A leucine sits amid lysines and arginines on a helical face of the target, an endodeoxyribonuclease. With the phenylalanine next to it, it forms a greasy patch in positively charged surroundings, and this is where the starting nanobody is placed.

Target sequence: MILELKIETQLVNWNEIAKMCWSSDKNKYGRTKKRQQLFIKHEIRNQIDVENYFGANNTTVYYEWHTSTHLDLGNMTAGEKFLADSINELELWDDDRYIQEIKHKRVVDKENYVIVRIKGAKKK

Starting nanobody: QLQLVESGGGLVQAGGSLRLSCTASGSTSEMGWFRQGPGKEREFVAVIFKEDGETYYVDSVKGRFTISRDNAKNTLYLQMNSLKSEDTAVYYCAAVDEETFDFAYWGKGTRVTVSS

Folding the sequences together gives this model.
């Protein structure tokens, strides 16, 4: 099974996370993560059904980052953690430890979003 | 079981205003508004966070819509100004479940039609 998800939630990059680490607000990173994941989970729920479940099967996860900006791929991949944790919270798999391979790709586009493709055997 | 009941929808001319209300049957956490236009998927409109009262809006409504809540009345509001035909939709009230931190409670919706 290949599950393809389009996520339009504007994710933080590493530059923004670094600024949060220097903020006087000690909870800013955790709060930002929790709030972005609220929107990510909503977007994922609109794109899945009960058959989209991998269980404990090994997976490969592809992240295709579409950007209209000059941000490099390494900077944009900061959002991977928020995406993976959202998938984990929605229980699309039993645990993210069964991810065997992660691939990232940068694509120039008019808009900013990420395509997440999860490849693995489905669990019934 | 938490219940959400929306009201305040109706027919309005472009450039007009409406105020939507959502009454909750009990205490709630984060609350928000979503909408579903003809032939479209349900989309996020606005949310108000319980901890700090922070608000967040989809770009298409920024500066025109204002979300607010009255905790004493268990009521969420959406003030919609400068309405456009593309704002025509069924508007849904939603609330976050604190255990999952996810939009888990939904009203039945109130219809807003914006005519030119």
């Amino acid at each position: 099974m290949i599950l393809e998800l389009k996520i339009e939630t504007q994710l933080v990059n590493w530059n923004e996370i670094a600024k949060m680490c220097w903020s006087s607000d000690k909870n800013k990173y955790g709060r930002t993560k929790k709030r972005q994941q609220l929107f990510i989970k909503h977007e994922i729920r609109n794109q899945i059904d009960v058959e989209n479940y991998f269980g404990a099967n090994n997976t490969t996860v592809y992240y295709e980052w579409h950007t209209s900006t000059h941000l490099d791929l390494g900077n944009m991949t900061a959002g991977e953690k928020f995406l993976a944790d959202s998938i984990n919270e929605l229980e699309l798999w039993d645990d993210d430890r069964y991810i065997q391979e992660i691939k990232h790709k940068r694509v120039v586009d008019k808009e900013n979003y990420v395509i997440v493709r999860i490849k693995g055997a489905k669990k019934k | 079981q938490l219940q959400l009941v929306e009201s305040g929808g109706g027919l309005v001319q472009a450039g007009g205003s409406l105020r939507l209300s959502c009454t909750a049957s009990g205490s709630t956490s984060e609350m928000g508004w979503f909408r579903q236009g003809p032939g479209k998927e349900r989309e996020f409109v606005a949310v108000i966070f319980k901890e700090d009262g922070e608000t967040y809006y989809v770009d298409s409504v920024k500066g025109r819509f204002t979300i607010s809540r009255d905790n004493a009345k268990n009521t969420l509001y959406l003030q919609m100004n400068s309405l456009k035909s593309e704002d025509t939709a069924v508007y849904y009230c939603a609330a976050v479940d604190e255990e999952t931190f996810d939009f888990a409670y939904w009203g039945k919706g109130t219809r807003v039609t914006v005519s030119s």

All structures and binding changes here are computational predictions, not experimental observations. Residues are numbered sequentially along each chain, without an antibody numbering scheme, so the target's greasy pair is L38 and F39. Each mutant is built on and compared with the reference, meaning the best design so far.

## Mutant 1: D52T

Q: Does D52T damage the interface between binder and target?

A: Yes, predicted binding suffers badly. Binder D52 forms a salt bridge with target R35. Threonine has no charge to offer the arginine, which may be why the mutant cannot be placed reliably on the target. The starting design remains the reference.

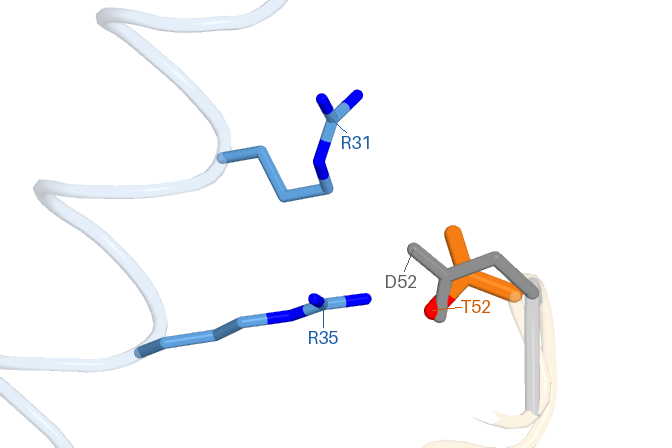
D52T overlaid on the reference pose near target R31 and R35, with the old side chain gray, the new one orange and target residues blue. The close-ups each come from a single predicted structure, whose polar contacts are dashed; the text counts only contacts that most of the models share.

## Mutant 2: F103L

Q: Say we engineer F103L into the binder. Gain, loss, or no real change?

A: A large predicted loss. The ring of binder F103 rests against target L38, and with leucine no dependable binding arrangement emerges. Leucine is also hydrophobic, so the ring's size or flat shape probably matters. F103 stays.

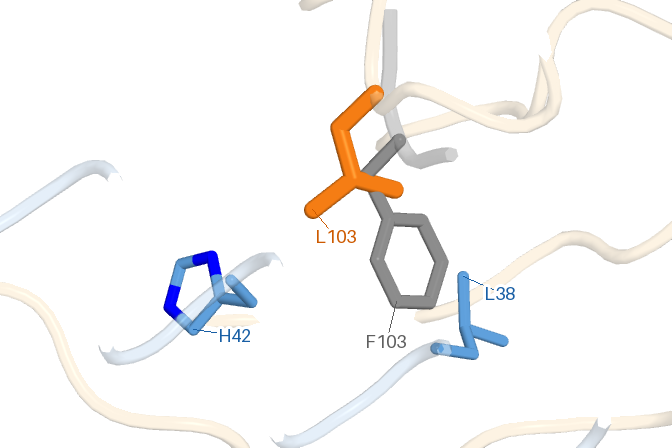
F103L overlaid on the reference pose, beside target L38 and H42.

## Mutant 3: F49M

Q: What does F49M do to target engagement?

A: Engagement is predicted to be much weaker. Binder F49 lies against target R35, L38 and F39, spanning charged and greasy parts of the site. With methionine, the binder's placement becomes uncertain. A flexible chain seems a poor substitute for a rigid ring, and F49 is kept.

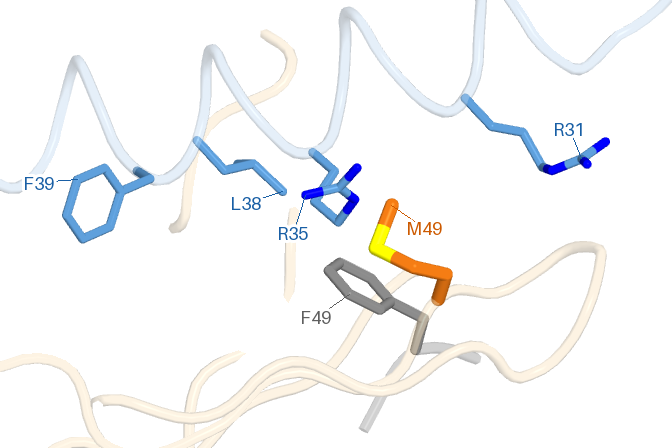
F49M with target R31, R35, L38 and F39.

## Mutant 4: Y56G

Q: Would you expect Y56G to help the binder engage the target?

A: No, predicted engagement is about the same. Binder Y56 leans on target F39, whereas glycine makes no lasting contact, and binder F49 also loses touch with target L38. These contacts appear dispensable, but the reference does not change.

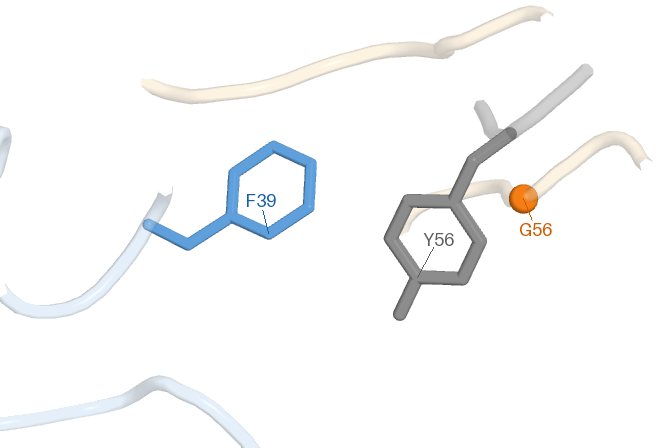
Y56G beside target F39.

## Mutant 5: V47M, D52S, E54W

Q: How would you characterise the outcome of V47M, D52S and E54W together?

A: Severely impaired binding is predicted. In the reference, binder V47 touches target F39, while binder D52 and E54 pair with target R35. The mutant has no convincing fit and is dropped. Lost negative charge, added bulk or both could be responsible.

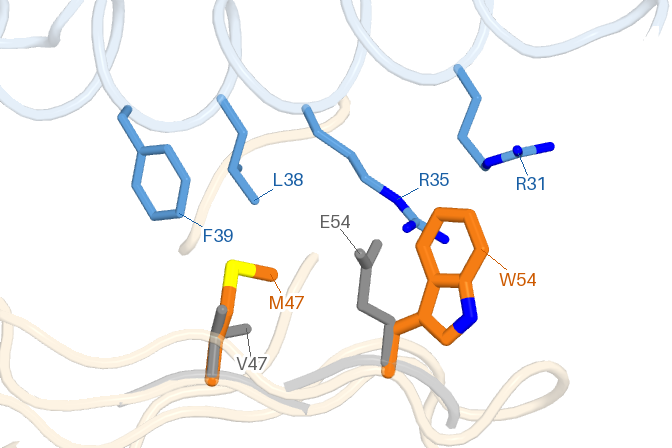
E54W and V47M overlaid on the reference pose, near target R31, R35, L38 and F39.

## Mutant 6: F101N

Q: Is the effect of F101N on affinity positive, negative, or null?

A: Positive, as modelled. Binder F101 lies against target K34 and L38 and makes a backbone hydrogen bond to target K41. Asparagine keeps the K34 and K41 contacts and adds a hydrogen bond to the backbone of K34. Elsewhere, binder E51 gains a salt bridge with target R31, and binder F49 leaves target L38. A polar group may suit this spot between lysines better than a bare ring does. This mutant becomes the reference.

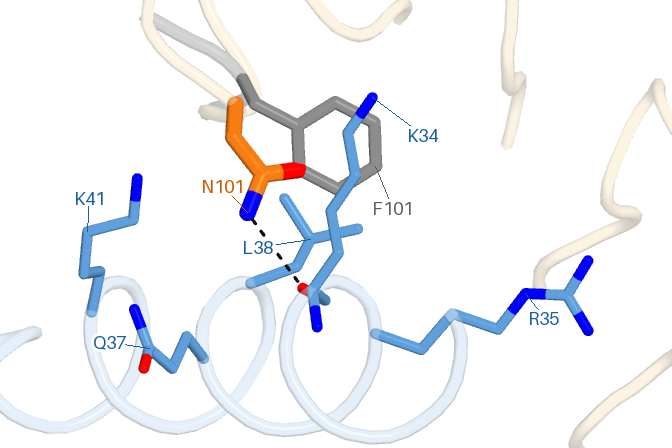
F101N with target K34, R35, Q37, L38 and K41.

## Mutant 7: D102T

Q: Can you tell whether D102T damages the interface?

A: It is predicted to benefit binding instead. Binder D102 forms a salt bridge with target R45. Threonine trades this for a hydrogen bond and nestles against target K41 and R45. Binder N101 now reaches target L38, and binder F103 reaches target F39 and H42. Closer packing along the loop plausibly outweighs the lost charge. D102T joins F101N in the reference.

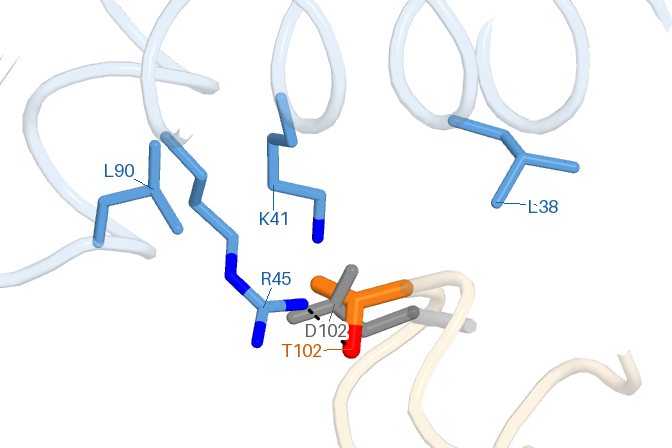
D102T with target L38, K41, R45 and L90.

## Mutant 8: T100Q, N101I, F103V

Q: Say we introduce T100Q, N101I and F103V. Gain, loss, or no real change?

A: A heavy predicted loss. Binder T100 and N101 make backbone hydrogen bonds to target K41, and binder F103 covers target L38, F39 and H42. The mutant finds no trustworthy position and is set aside. Shrinking F103 is a reasonable suspect, given F103L, but the mutations are not separated here.

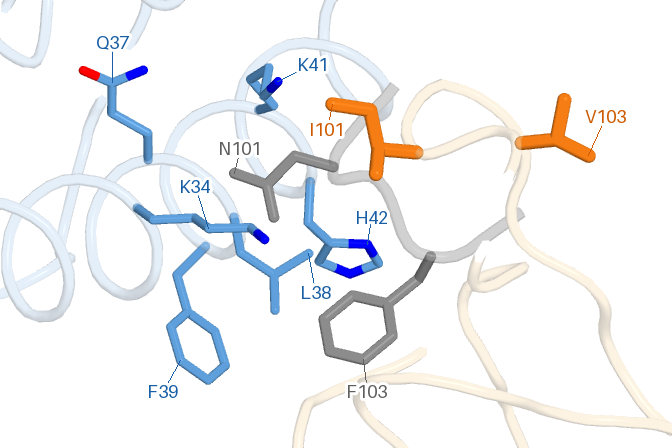
N101I and F103V overlaid on the reference pose, near target K34, L38, F39, K41 and H42.

## Mutant 9: T102Y

Q: What consequence do you predict for T102Y?

A: Weaker engagement is expected. Tyrosine still lies against target K41 and R45, but threonine's hydrogen bond to R45 disappears, as does the backbone hydrogen bond from binder F103 to that arginine. Packing without a polar link to R45 seems less suitable at position 102. The reference keeps T102.

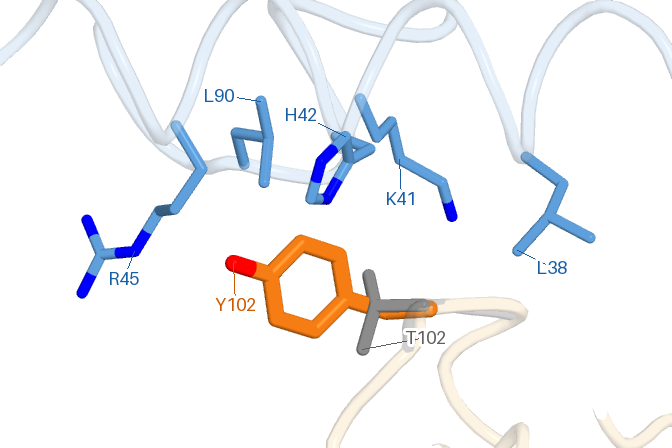
T102Y with target L38, K41, H42, R45 and L90.

## Mutant 10: F49G

Q: Should F49G help the binder engage the target?

A: No, it is predicted to hinder engagement greatly. Binder F49 now rests mainly on target R35, yet removing its side chain leaves no credible complex. As with F49M, the ring appears to matter, perhaps also as a support for neighbouring binder residues. F49 remains.

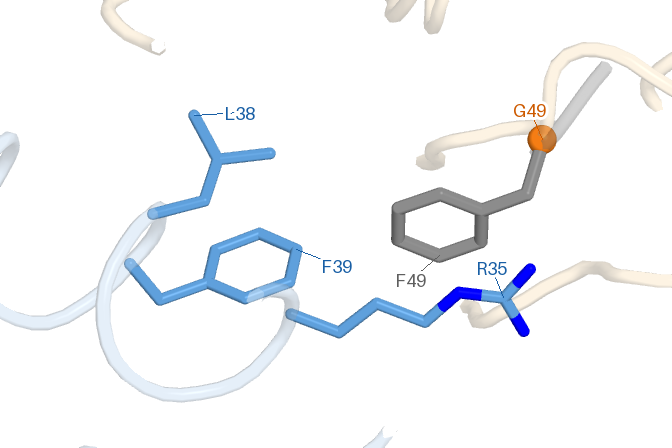
F49G overlaid on the reference pose, near target R35, L38 and F39.

## Mutant 11: S29G

Q: How would you describe binding after S29G?

A: Essentially unchanged, by prediction. Neither serine nor glycine at binder position 29 keeps in contact with the target. Binder F49 regains its contact with target L38 without evident benefit, and the reference stands.

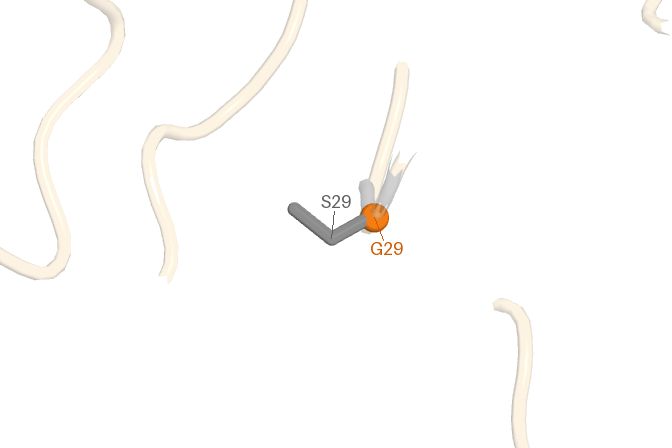
S29G, with no target residue near enough to draw.

## Mutant 12: E98D, T100D, N101T

Q: Is the joint effect of E98D, T100D and N101T on affinity positive, negative, or null?

A: Strongly negative, as computed. Binder position 98 loses a glancing contact with target K34. Positions 100 and 101 keep their backbone hydrogen bonds to target K41, but T101 lacks asparagine's bond to the K34 backbone and its packing against target L38 and K41. Binder F103 also loses its backbone bond to target R45. The loop seems to fit less well, though no single mutation can be blamed. None is kept.

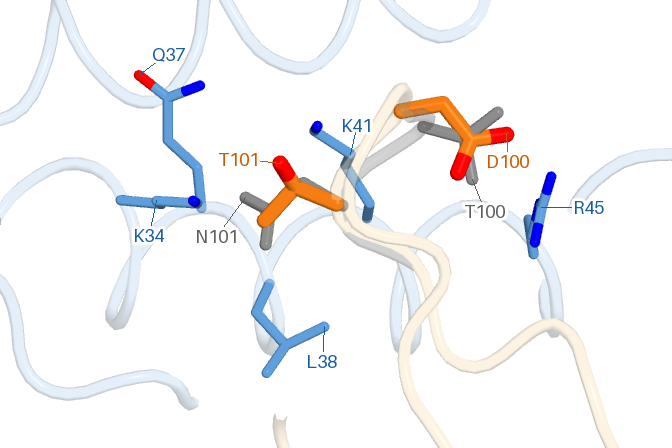
N101T and T100D with target K34, Q37, L38, K41 and R45.

## Mutant 13: F103K

Q: Would F103K harm the interface?

A: Yes, modelled binding suffers greatly. Binder F103 sits on target L38, F39 and H42, whereas the lysine ends up against target K26 and N27, with the binder docked differently. A positive charge is probably unwelcome on a greasy patch bordered by basic residues. The reference is retained.

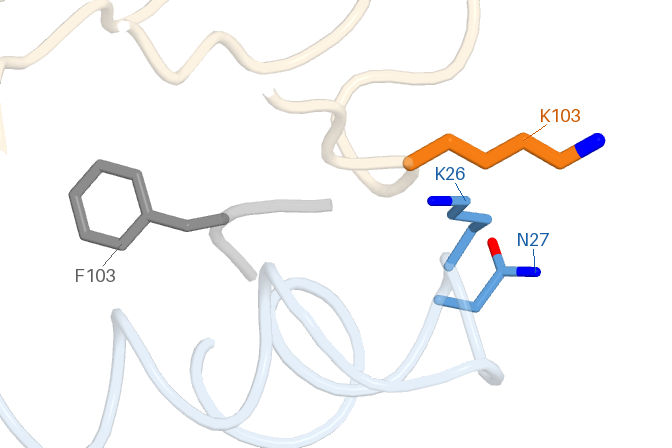
F103K with the two binders overlaid, beside target K26 and N27.

## Mutant 14: D52N, Y56F, F103M

Q: Suppose we combine D52N, Y56F and F103M. Gain, loss, or no real change?

A: A large loss is predicted. The binder shifts, giving up the salt bridges from D52 to target R31 and R35, the light touch of Y56 on target F39, and the seat of F103 around target L38. Now N52 grazes target I102, F56 meets target G74, T77 and H104, and M103 meets target C21. Positions 52 and 103 are each sensitive alone, so either could contribute. The mutant is discarded.

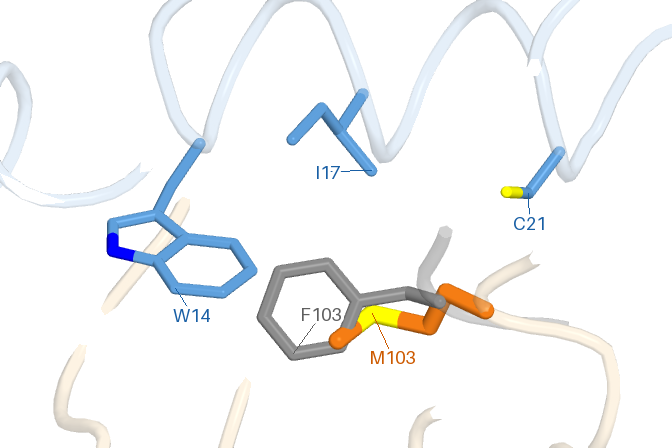
F103M with the two binders overlaid, near target W14, I17 and C21.

## Mutant 15: V96L

Q: What follows from V96L for target engagement?

A: Much weaker engagement, by prediction. Both side chains touch target L38, but with leucine, binder F103 loses target F39 and H42, and binder W106 also loses H42. New backbone hydrogen bonds from binder R42 to target H42 and N46 do not compensate, nor does contact between binder F49 and target L38. The longer side chain may wedge its aromatic neighbours away from the helix. V96 stays.

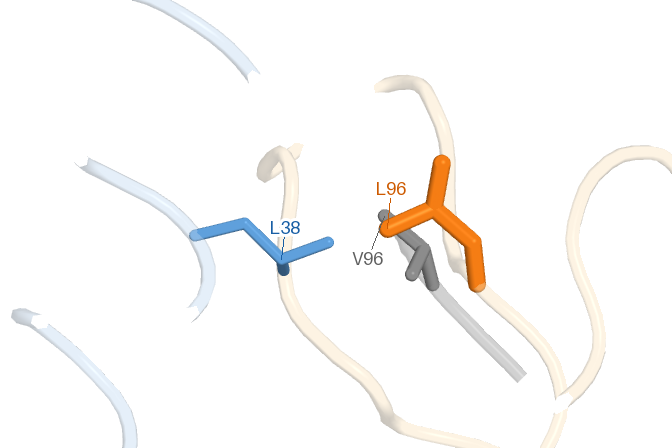
V96L beside target L38.

## Mutant 16: E30D, E99R, T102E

Q: Would you expect E30D, E99R and T102E to help?

A: Yes, together they are predicted to help. Binder E102 lies along target K41 and replaces threonine's hydrogen bond to target R45 with a salt bridge, although binder F103 loses its backbone bond to R45. Positions 30 and 99 have no persistent target contact before or after. Glutamate may be long enough to combine packing with charge pairing, but its share of the gain is not isolated. All three mutations enter the reference.

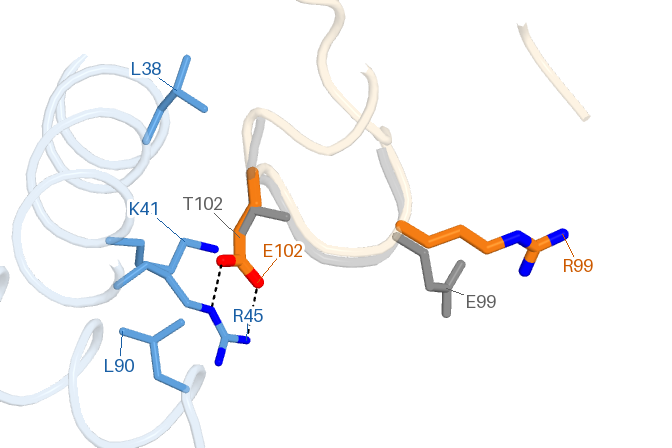
T102E and E99R with target L38, K41, R45 and L90.

## Mutant 17: N101Y

Q: How would you characterise the outcome of N101Y?

A: Predicted binding is about unchanged. Tyrosine keeps the packing against target K34 and L38 and the backbone bond to target K41, but lacks asparagine's hydrogen bond to the K34 backbone. That bond therefore seems optional, and the contacts alone do not explain why tyrosine matches asparagine when phenylalanine, in an earlier background, does not. N101 is retained.

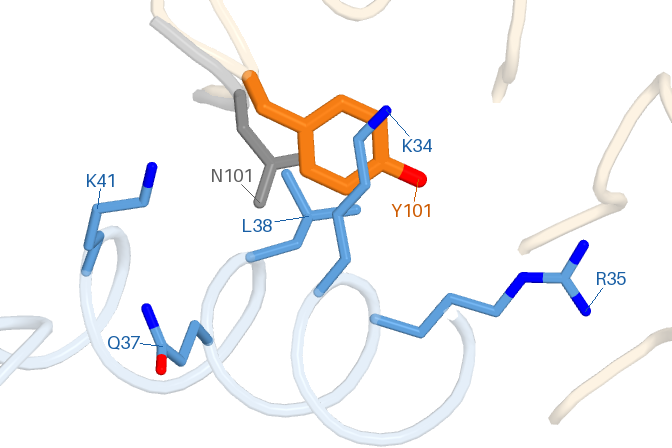
N101Y with target K34, R35, Q37, L38 and K41.

## Mutant 18: E54D

Q: Is the effect of E54D on affinity positive, negative, or null?

A: Roughly null, as modelled. The shorter acid still forms the salt bridge with target R35, perhaps because arginine is flexible enough to make up the distance. The reference keeps E54.

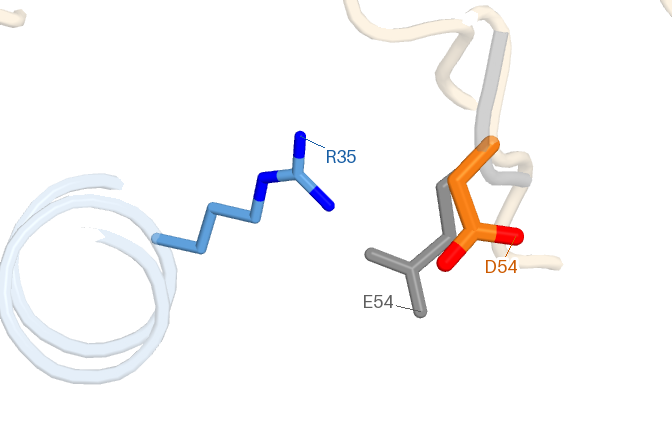
E54D beside target R35.

## Mutant 19: D52E

Q: Does D52E damage the interface?

A: No, binding is predicted to hold. Binder D52 pairs with target R31 and R35, while the longer E52 loses those bridges and approaches the like charge of target D25. Binder E51 may compensate, since it now lies against R31 and makes a backbone hydrogen bond to R35. The reference keeps D52.

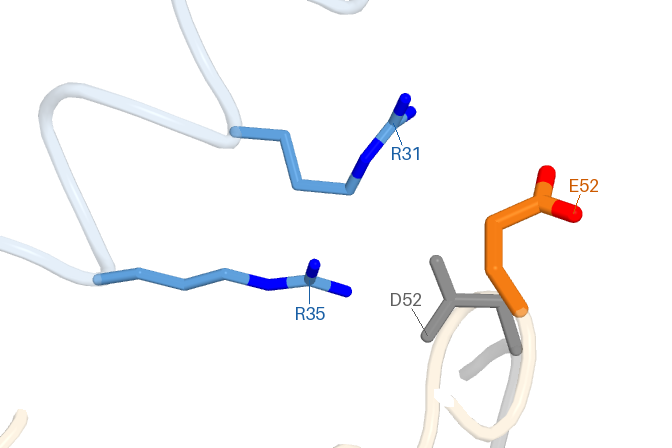
D52E with target R31 and R35.

## What this target wants

The best design overall is mutant 16, which carries E30D, E99R, F101N and D102E relative to the start. It is predicted to bind far better than the starting nanobody, and its interface is modelled with confidence.

Final nanobody: QLQLVESGGGLVQAGGSLRLSCTASGSTSDMGWFRQGPGKEREFVAVIFKEDGETYYVDSVKGRFTISRDNAKNTLYLQMNSLKSEDTAVYYCAAVDERTNEFAYWGKGTRVTVSS

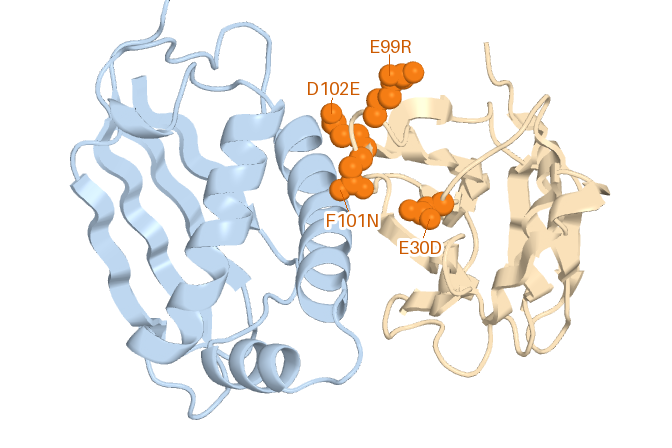
The whole final complex, with the target pale blue, the binder pale orange and side chains that differ from the start as orange spheres.

The predictions favor a closely fitted hydrophobic centre over target L38, F39 and H42. Binder F103 and V96 are central to it, with F34, F44, V47 and W106 adding contacts and F49 resting on target R35. Phenylalanine is preferred at 49 and 103 over every replacement tried, and valine at 96 over the larger leucine.

Around that centre, they favor acidic and polar partners for the target's basic side chains. Binder positions 52 and 54, near target R31 and R35, each accept either acid. Position 101, beside target K34, takes asparagine or tyrosine. Position 102 does best when it both lies against target K41 and bonds to target R45, as threonine and glutamate do. Binder positions 29 and 56 tolerate glycine.

The predictions argue against neutralising position 52, removing the ring at 49 or 103, enlarging 96, or placing tyrosine at 102.